# Fitting a nanobody to a Rhizobium Ada metal-binding protein

The surface this nanobody covers runs from an extended, threonine-rich stretch near the target's N-terminus, across a helix, to neighbouring loops. The target is an Ada metal-binding domain-containing protein from Rhizobium.

Target sequence: MRIDSPTTTQSGPTPAQWQAIRTRDSSMDGGFFYGVLSTGIVCRPSCAARPARPESLVCYETVEQASATGFRPCLRCRPDRPETW

Starting nanobody: EVQLLESGGGEVQPGGSLRLSCAASGFTFGNSYMSWYRQAPGKQREWVSEINSNGRATYAESVKGRFTISRDNAKNTLYLQMSSLRAEDTAVYYCAKYTPGIARGGKYHWGQGTLVTVKP

The two are predicted to dock like this:
């Protein structure tokens, strides 16, 4: 008999993602991207812009996933141009 | 269905070491983001470490340099090597699988936990 593991929903960034965003951890660039709900802009973790709160963010595995839901790439950190990072 | 079973917890003295294991089944382990969390009595569950599908590890500041997360994709097993243990590391340790969601979130699946006690 299989017993499923308990689950919880995670809104916004995980703790690892939030740590990367808060510290602008460039080693996490390309691993995930975050969309800022108030601006409609998607960024990479090392972006110089300072997000205010984690609840205003949505994380994606690719910049294309974020674009599909309506986010536009940040012109400062260029998540759409990984060759420039 | 996702199953996560932790083992390796026990009682140790300060400065000691333990290796935790998490046997995983019910999903494609090699494609997943895996994490360790812990919960001390009376406290909220807190993130300890994560390893992504490429093997890149990240750590909470409180454990960086003392704990090492690793995975063996052939055995569907996640590990946490703990060293230089302190009394504040006493907690139930949980294996967790994170599944990214579309748009506004994802989902954690949790193991049952394994107790680590560092004697004062």

All structures and binding outcomes here are computed predictions, and none comes from an assay. Numbering is sequential along each chain rather than by an antibody scheme. Each round makes substitutions in the binder, starting from the best design so far, and they are kept only if the variant outperforms it.

## Round 1

Binder Arg56 lies against target Ser27 and hydrogen-bonds to its backbone, while binder Gly106 pairs backbone to backbone with target Gln10. What comes of changing arginine 56 to serine and glycine 106 to glutamine?

The variant underperforms the starting design by a wide margin in silico. It has no reliable placement on the target. Serine may lack arginine's reach, or glutamine may crowd the CDR3 loop.

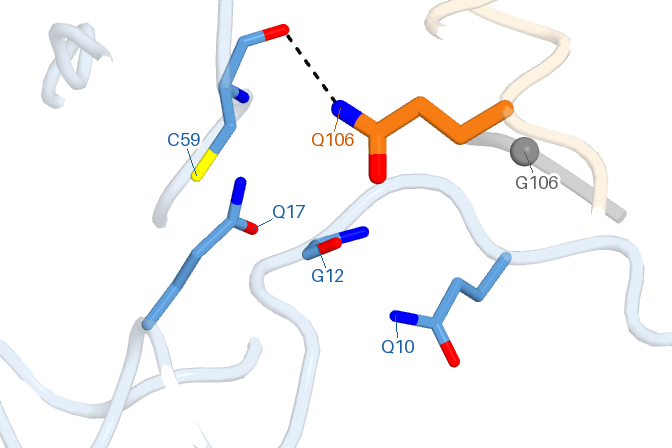
Glycine 106 to glutamine, with the old residue in gray, the new in orange, and target Gln10, Gly12, Gln17 and Cys59 in blue. In every panel, a dashed line is a polar contact in that particular model; some don't hold up in repeat predictions, and the text doesn't count them.

## Round 2

Binder Pro100 rests on target Glu61. What if we change proline 100 to histidine, along with glycine 106 to leucine at the backbone bond to target Gln10?

This pair heavily underperforms in silico, and no convincing complex emerges. Proline and glycine both influence backbone shape, so either substitution could distort CDR3.

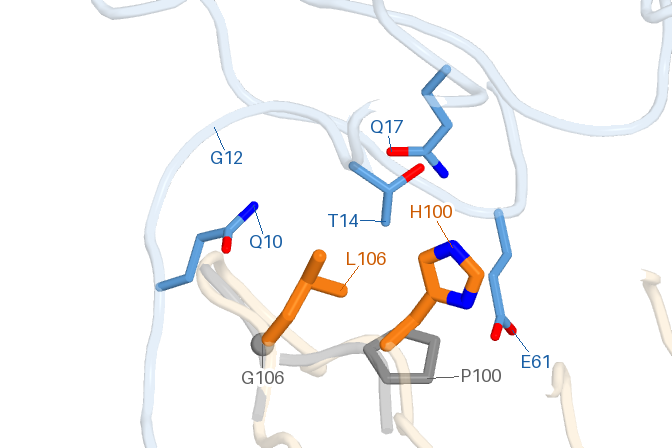
Glycine 106 to leucine and proline 100 to histidine, near target Gln10, Thr14 and Glu61.

## Round 3

In the binder's CDR2, Glu50 sits against target Ala16, and Thr58 grazes target Ala16 and Met28. How do glutamate 50 to phenylalanine and threonine 58 to isoleucine fare?

They underperform severely in silico, leaving the binding geometry uncertain. Larger hydrophobic groups may fit poorly beside the target helix, though neither can be blamed alone.

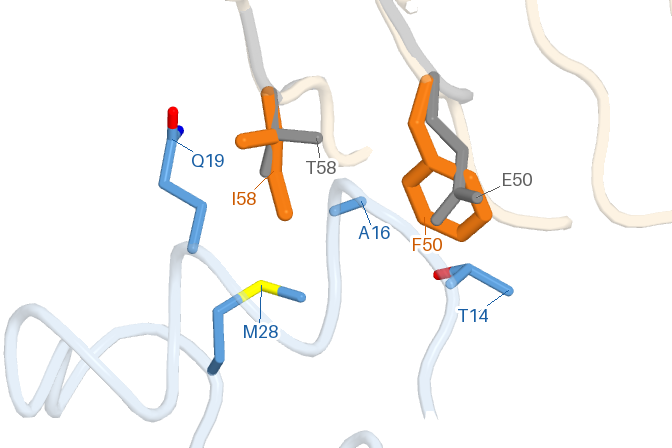
Glutamate 50 to phenylalanine and threonine 58 to isoleucine, overlaid on the earlier pose beside target Ala16, Gln19 and Met28.

## Round 4

Binder Ser53 has no lasting contact with the target, whereas binder Pro100 meets target Glu61. What follows from serine 53 to threonine and proline 100 to methionine?

The variant outperforms in silico, and both substitutions carry forward. Binder Thr53 still has no steady partner, but Met100 spreads over target Phe32, Tyr60 and Glu61. A flexible, nonpolar side chain suits such aromatic neighbours, making methionine a plausible contributor, although it is not tested alone.

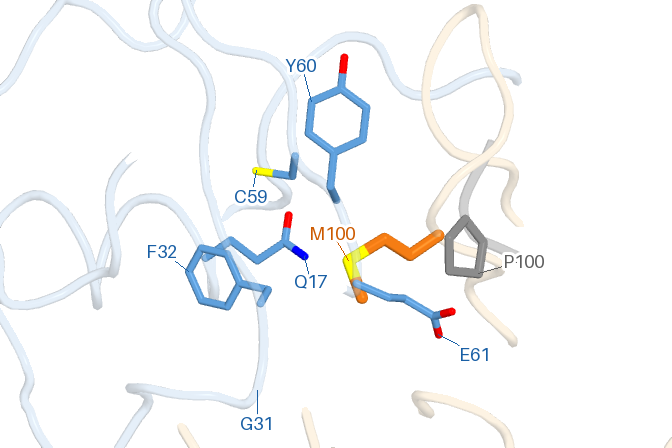
Proline 100 to methionine, with target Phe32, Tyr60 and Glu61.

## Round 5

Binder Thr58 now brushes target Ala16, Gln19 and Met28. Does removing a methyl group, by changing threonine 58 to serine, matter?

It does: serine outperforms threonine in silico and joins the best design so far. It brushes the same residues just as lightly, so the contacts do not explain the gain.

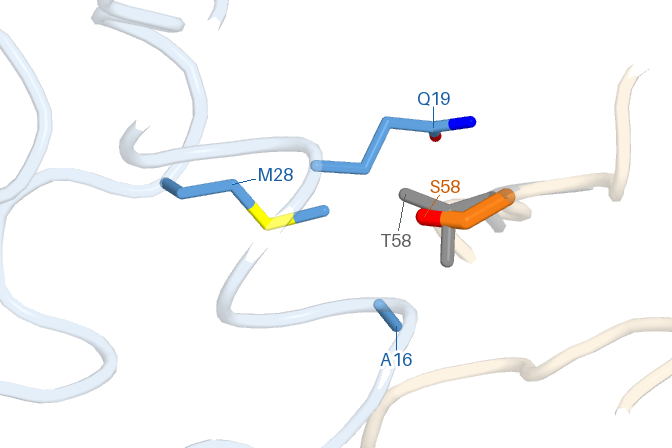
Threonine 58 to serine, beside target Ala16, Gln19 and Met28.

## Round 6

Binder Gly106 holds target Gln10 through its backbone. What does adding a methyl group, glycine 106 to alanine, do?

Alanine underperforms in silico. The backbone bond survives, but binder Tyr98 comes off target Gln10, binder His109 leaves target Thr7, and binder Tyr59 loses its bond to target Gln19. Binder Glu50 and Ser58 gain contacts with target Thr14 and Ala16, respectively. Even a small side chain seems to alter how the nanobody sits.

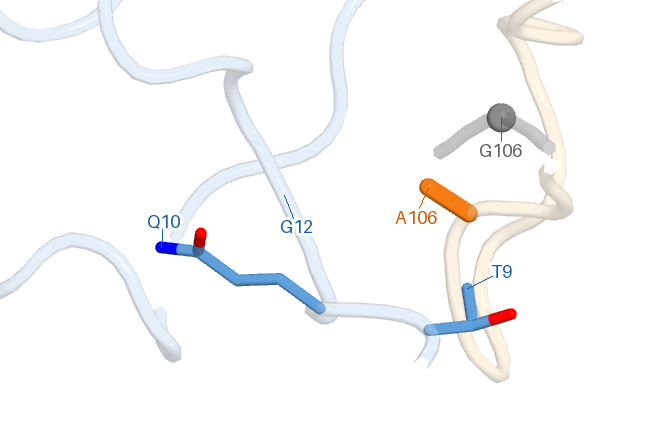
Glycine 106 to alanine, with target Thr9, Gln10 and Gly12.

## Round 7

Binder Glu50 leans on target Ala16. How does reversing its charge, glutamate 50 to arginine, turn out?

In silico, it greatly underperforms, with no dependable bound arrangement. Target Ala16 lies near the start of a helix, where negative charge is generally welcome, so arginine's charge, its length or both may be unsuitable.

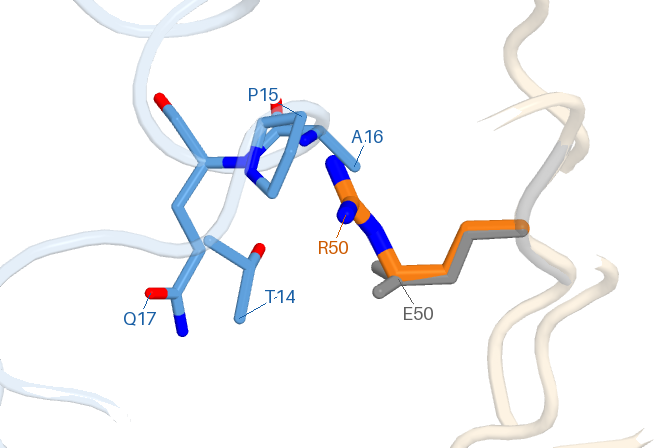
Glutamate 50 to arginine, overlaid on the earlier pose near target Thr14, Pro15, Ala16 and Gln17.

## Round 8

With binder Glu50 against target Ala16 and binder Gly106 bonded to target Gln10, what about glutamate 50 to glutamine plus glycine 106 to phenylalanine?

The combination underperforms by a long way in silico and cannot be placed with confidence. Glutamine keeps roughly glutamate's shape, so the likely causes are the lost charge, the ring's bulk, or both.

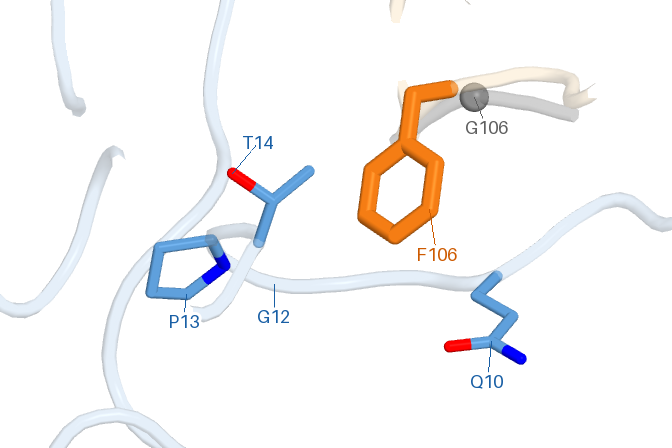
Glycine 106 to phenylalanine, among target Gln10, Gly12, Pro13 and Thr14.

## Round 9

Binder Tyr98 covers target Thr14 and Gln10, the backbone partner of binder Gly106. What happens with tyrosine 98 to asparagine and glycine 106 to leucine?

The design underperforms sharply in silico, and its position on the target is unresolved. Removing a broad ring while adding bulk nearby probably spoils the fit around target Gln10.

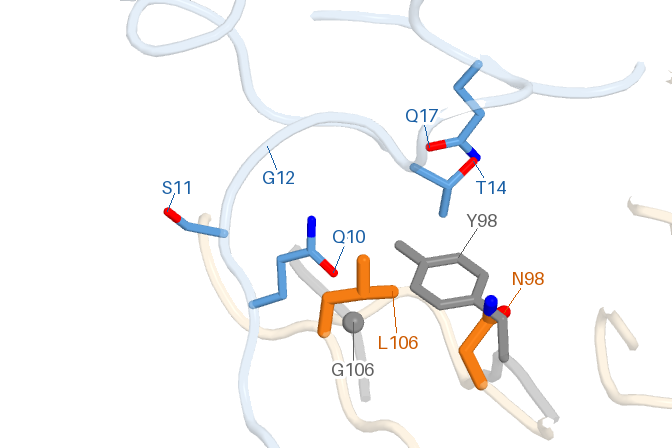
Tyrosine 98 to asparagine and glycine 106 to leucine, near target Gln10, Thr14 and Gln17.

## Round 10

How does glycine 106 to glutamine behave alone, at that backbone link to target Gln10?

It underperforms the best design so far in silico. The nanobody shifts, and its Gln106 lies against target Thr8 instead of bonding to Gln10. Binder Tyr33 and Glu50 gain contacts, but binder Tyr98 slips off target Gln10, and packing with target Ser27 and a bond to target Gln19 disappear. The side chain apparently needs room that the original arrangement lacks.

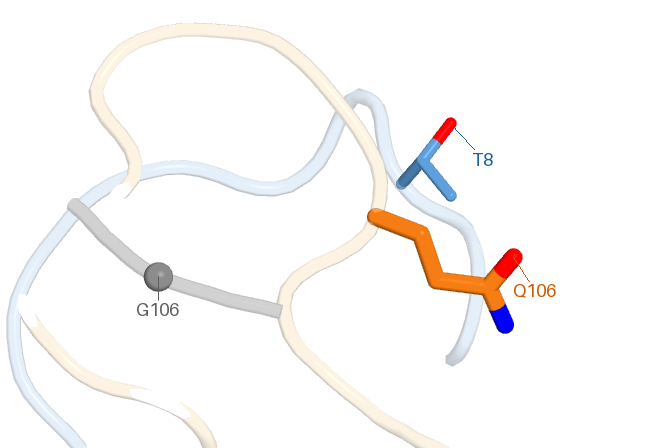
Glycine 106 to glutamine beside target Thr8, with the old binder overlaid on the new pose.

## Round 11

Binder Tyr98 contacts target Gln10 and Thr14, and binder Lys107 lies along target Thr7. Where do tyrosine 98 to glutamine and lysine 107 to leucine lead?

They lead to a variant that strongly underperforms in silico, without a trustworthy model of the complex. Losing the ring is a suspect shared with round 9, but neither round isolates it.

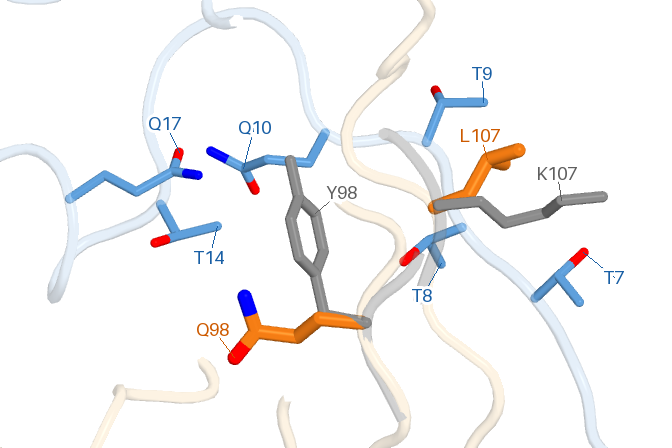
Tyrosine 98 to glutamine and lysine 107 to leucine, overlaid on the earlier pose near target Thr7, Gln10 and Thr14.

## Round 12

Binder Gly105 only skims target Gln10, to which binder Gly106 bonds. What is the effect of glycine 105 to tyrosine with glycine 106 to threonine?

Together they underperform in silico. Binder Tyr105 reaches target Ser11, binder Thr106 keeps the backbone bond, and further contacts form with target Ser5 and Cys59. Yet binder Tyr98 again loses target Gln10, which suggests that a side chain at 106 interferes with this packing.

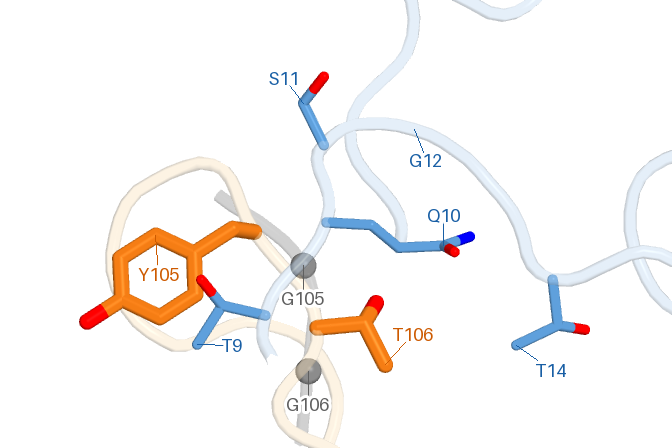
Glycine 105 to tyrosine and glycine 106 to threonine, with target Gln10, Ser11 and Gly12.

## Round 13

Neither Asn54 nor Ile102 of the binder touches the target consistently. What should we expect from asparagine 54 to arginine and isoleucine 102 to leucine?

The pair outperforms in silico, and both are kept. Binder Leu102 still has no steady contact, while Arg54 just reaches target Asp29, Gly30 and Gly31, perhaps drawn by the aspartate's charge. Binder Glu50 bonds to target Thr14 and binder Ser58 settles on target Ala16, but both contacts also appear in round 6, so the explanation remains uncertain.

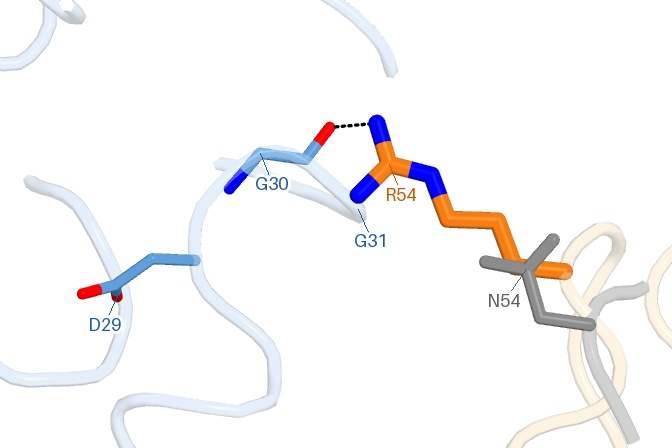
Asparagine 54 to arginine, near target Asp29, Gly30 and Gly31.

## Round 14

Binder Tyr108 pairs its backbone with that of target Thr8 and rests against target Gln10. How does tyrosine 108 to glutamate compare?

It underperforms drastically in silico, with no well-defined way to sit on the target. Glutamate could in principle make the same backbone bond, so the lost ring or the added charge is probably responsible.

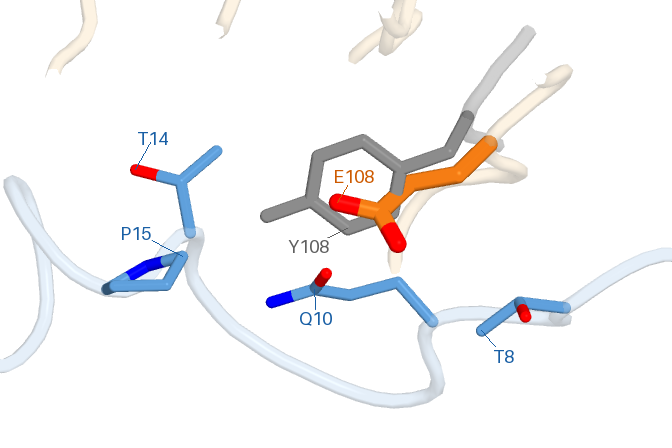
Tyrosine 108 to glutamate, with target Thr8, Gln10, Thr14 and Pro15.

## Round 15

Binder Arg54 grazes the target loop from Asp29 to Gly31, and binder Met100 now covers target Phe32, Cys59, Tyr60 and Glu61. What do arginine 54 to glutamine and methionine 100 to tryptophan bring?

The variant roughly ties in silico and is not adopted. Binder Trp100 covers the same patch, while Gln54 loses touch with the loop. Elsewhere, some contacts form and others vanish, including binder Glu50's bond to target Thr14. The patch seems to accept another large nonpolar residue, though opposing effects could be cancelling.

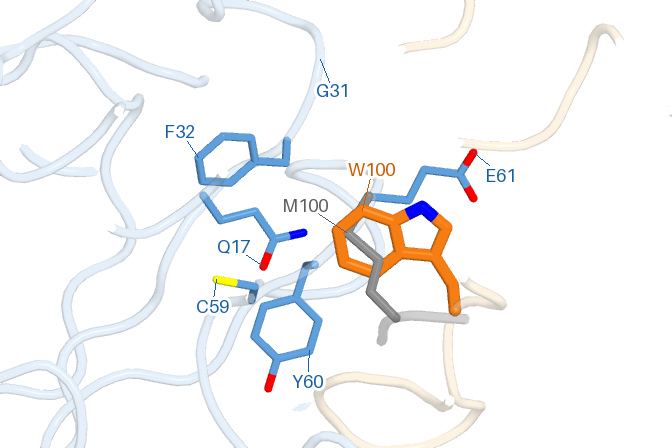
Methionine 100 to tryptophan, with target Phe32, Cys59, Tyr60 and Glu61.

## Round 16

Binder His109 lies on target Ser5 and Thr7, and binder Gly106 still bonds to target Gln10. What results from glycine 106 to serine and histidine 109 to tryptophan?

This design underperforms in silico. Both new residues keep their predecessors' contacts, and hydrogen bonds to target Ser5 and Gln17 appear elsewhere. Binder Tyr98 once more parts from target Gln10, casting suspicion on serine without clearing tryptophan.

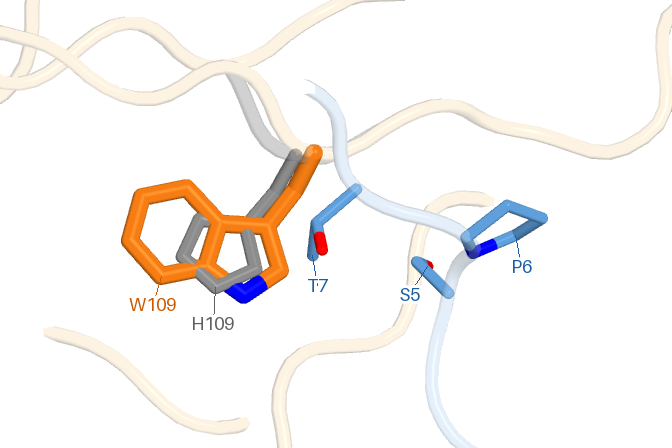
Histidine 109 to tryptophan, beside target Ser5, Pro6 and Thr7.

## What this target wants from a binder

The best design overall comes from round 13. It combines serine 53 to threonine, asparagine 54 to arginine, threonine 58 to serine, proline 100 to methionine and isoleucine 102 to leucine. It far outperforms the start in silico, and its interface is predicted with moderate confidence.

Final nanobody: EVQLLESGGGEVQPGGSLRLSCAASGFTFGNSYMSWYRQAPGKQREWVSEINTRGRASYAESVKGRFTISRDNAKNTLYLQMSSLRAEDTAVYYCAKYTMGLARGGKYHWGQGTLVTVKP

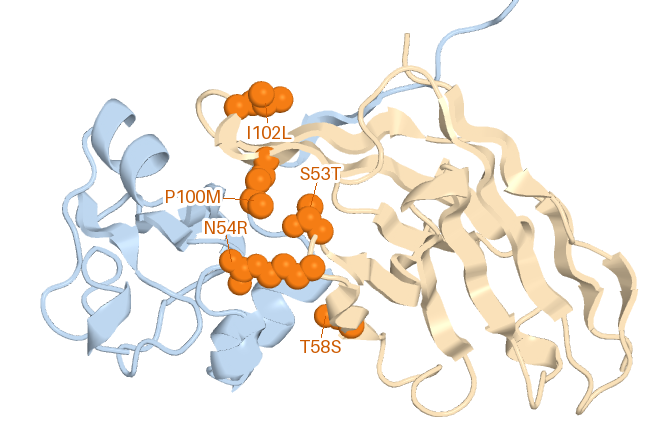
The final complex, with the target in pale blue, the binder in pale orange and the substituted side chains as orange spheres.

The predictions favor a binder that pairs its backbone with the target's N-terminal stretch: binder Val2, Trp110, Tyr108 and Gly106 bond to target Ser5, Pro6, Thr8 and Gln10, respectively. They favor glycine at binder position 106, with tyrosine at 108 and probably at 98 to pack around target Gln10.

Elsewhere on the binder, they favor a large nonpolar side chain at 100 against target Phe32 and Tyr60, and glutamate at 50 with a small serine at 58 beside the target helix. Binder Arg56, modelled in a salt bridge with target Asp25, looks worth keeping, while the case for binder Arg54 is weaker. For predicted binding, the clearest things to avoid are a side chain at 106, arginine at 50 and glutamate at 108.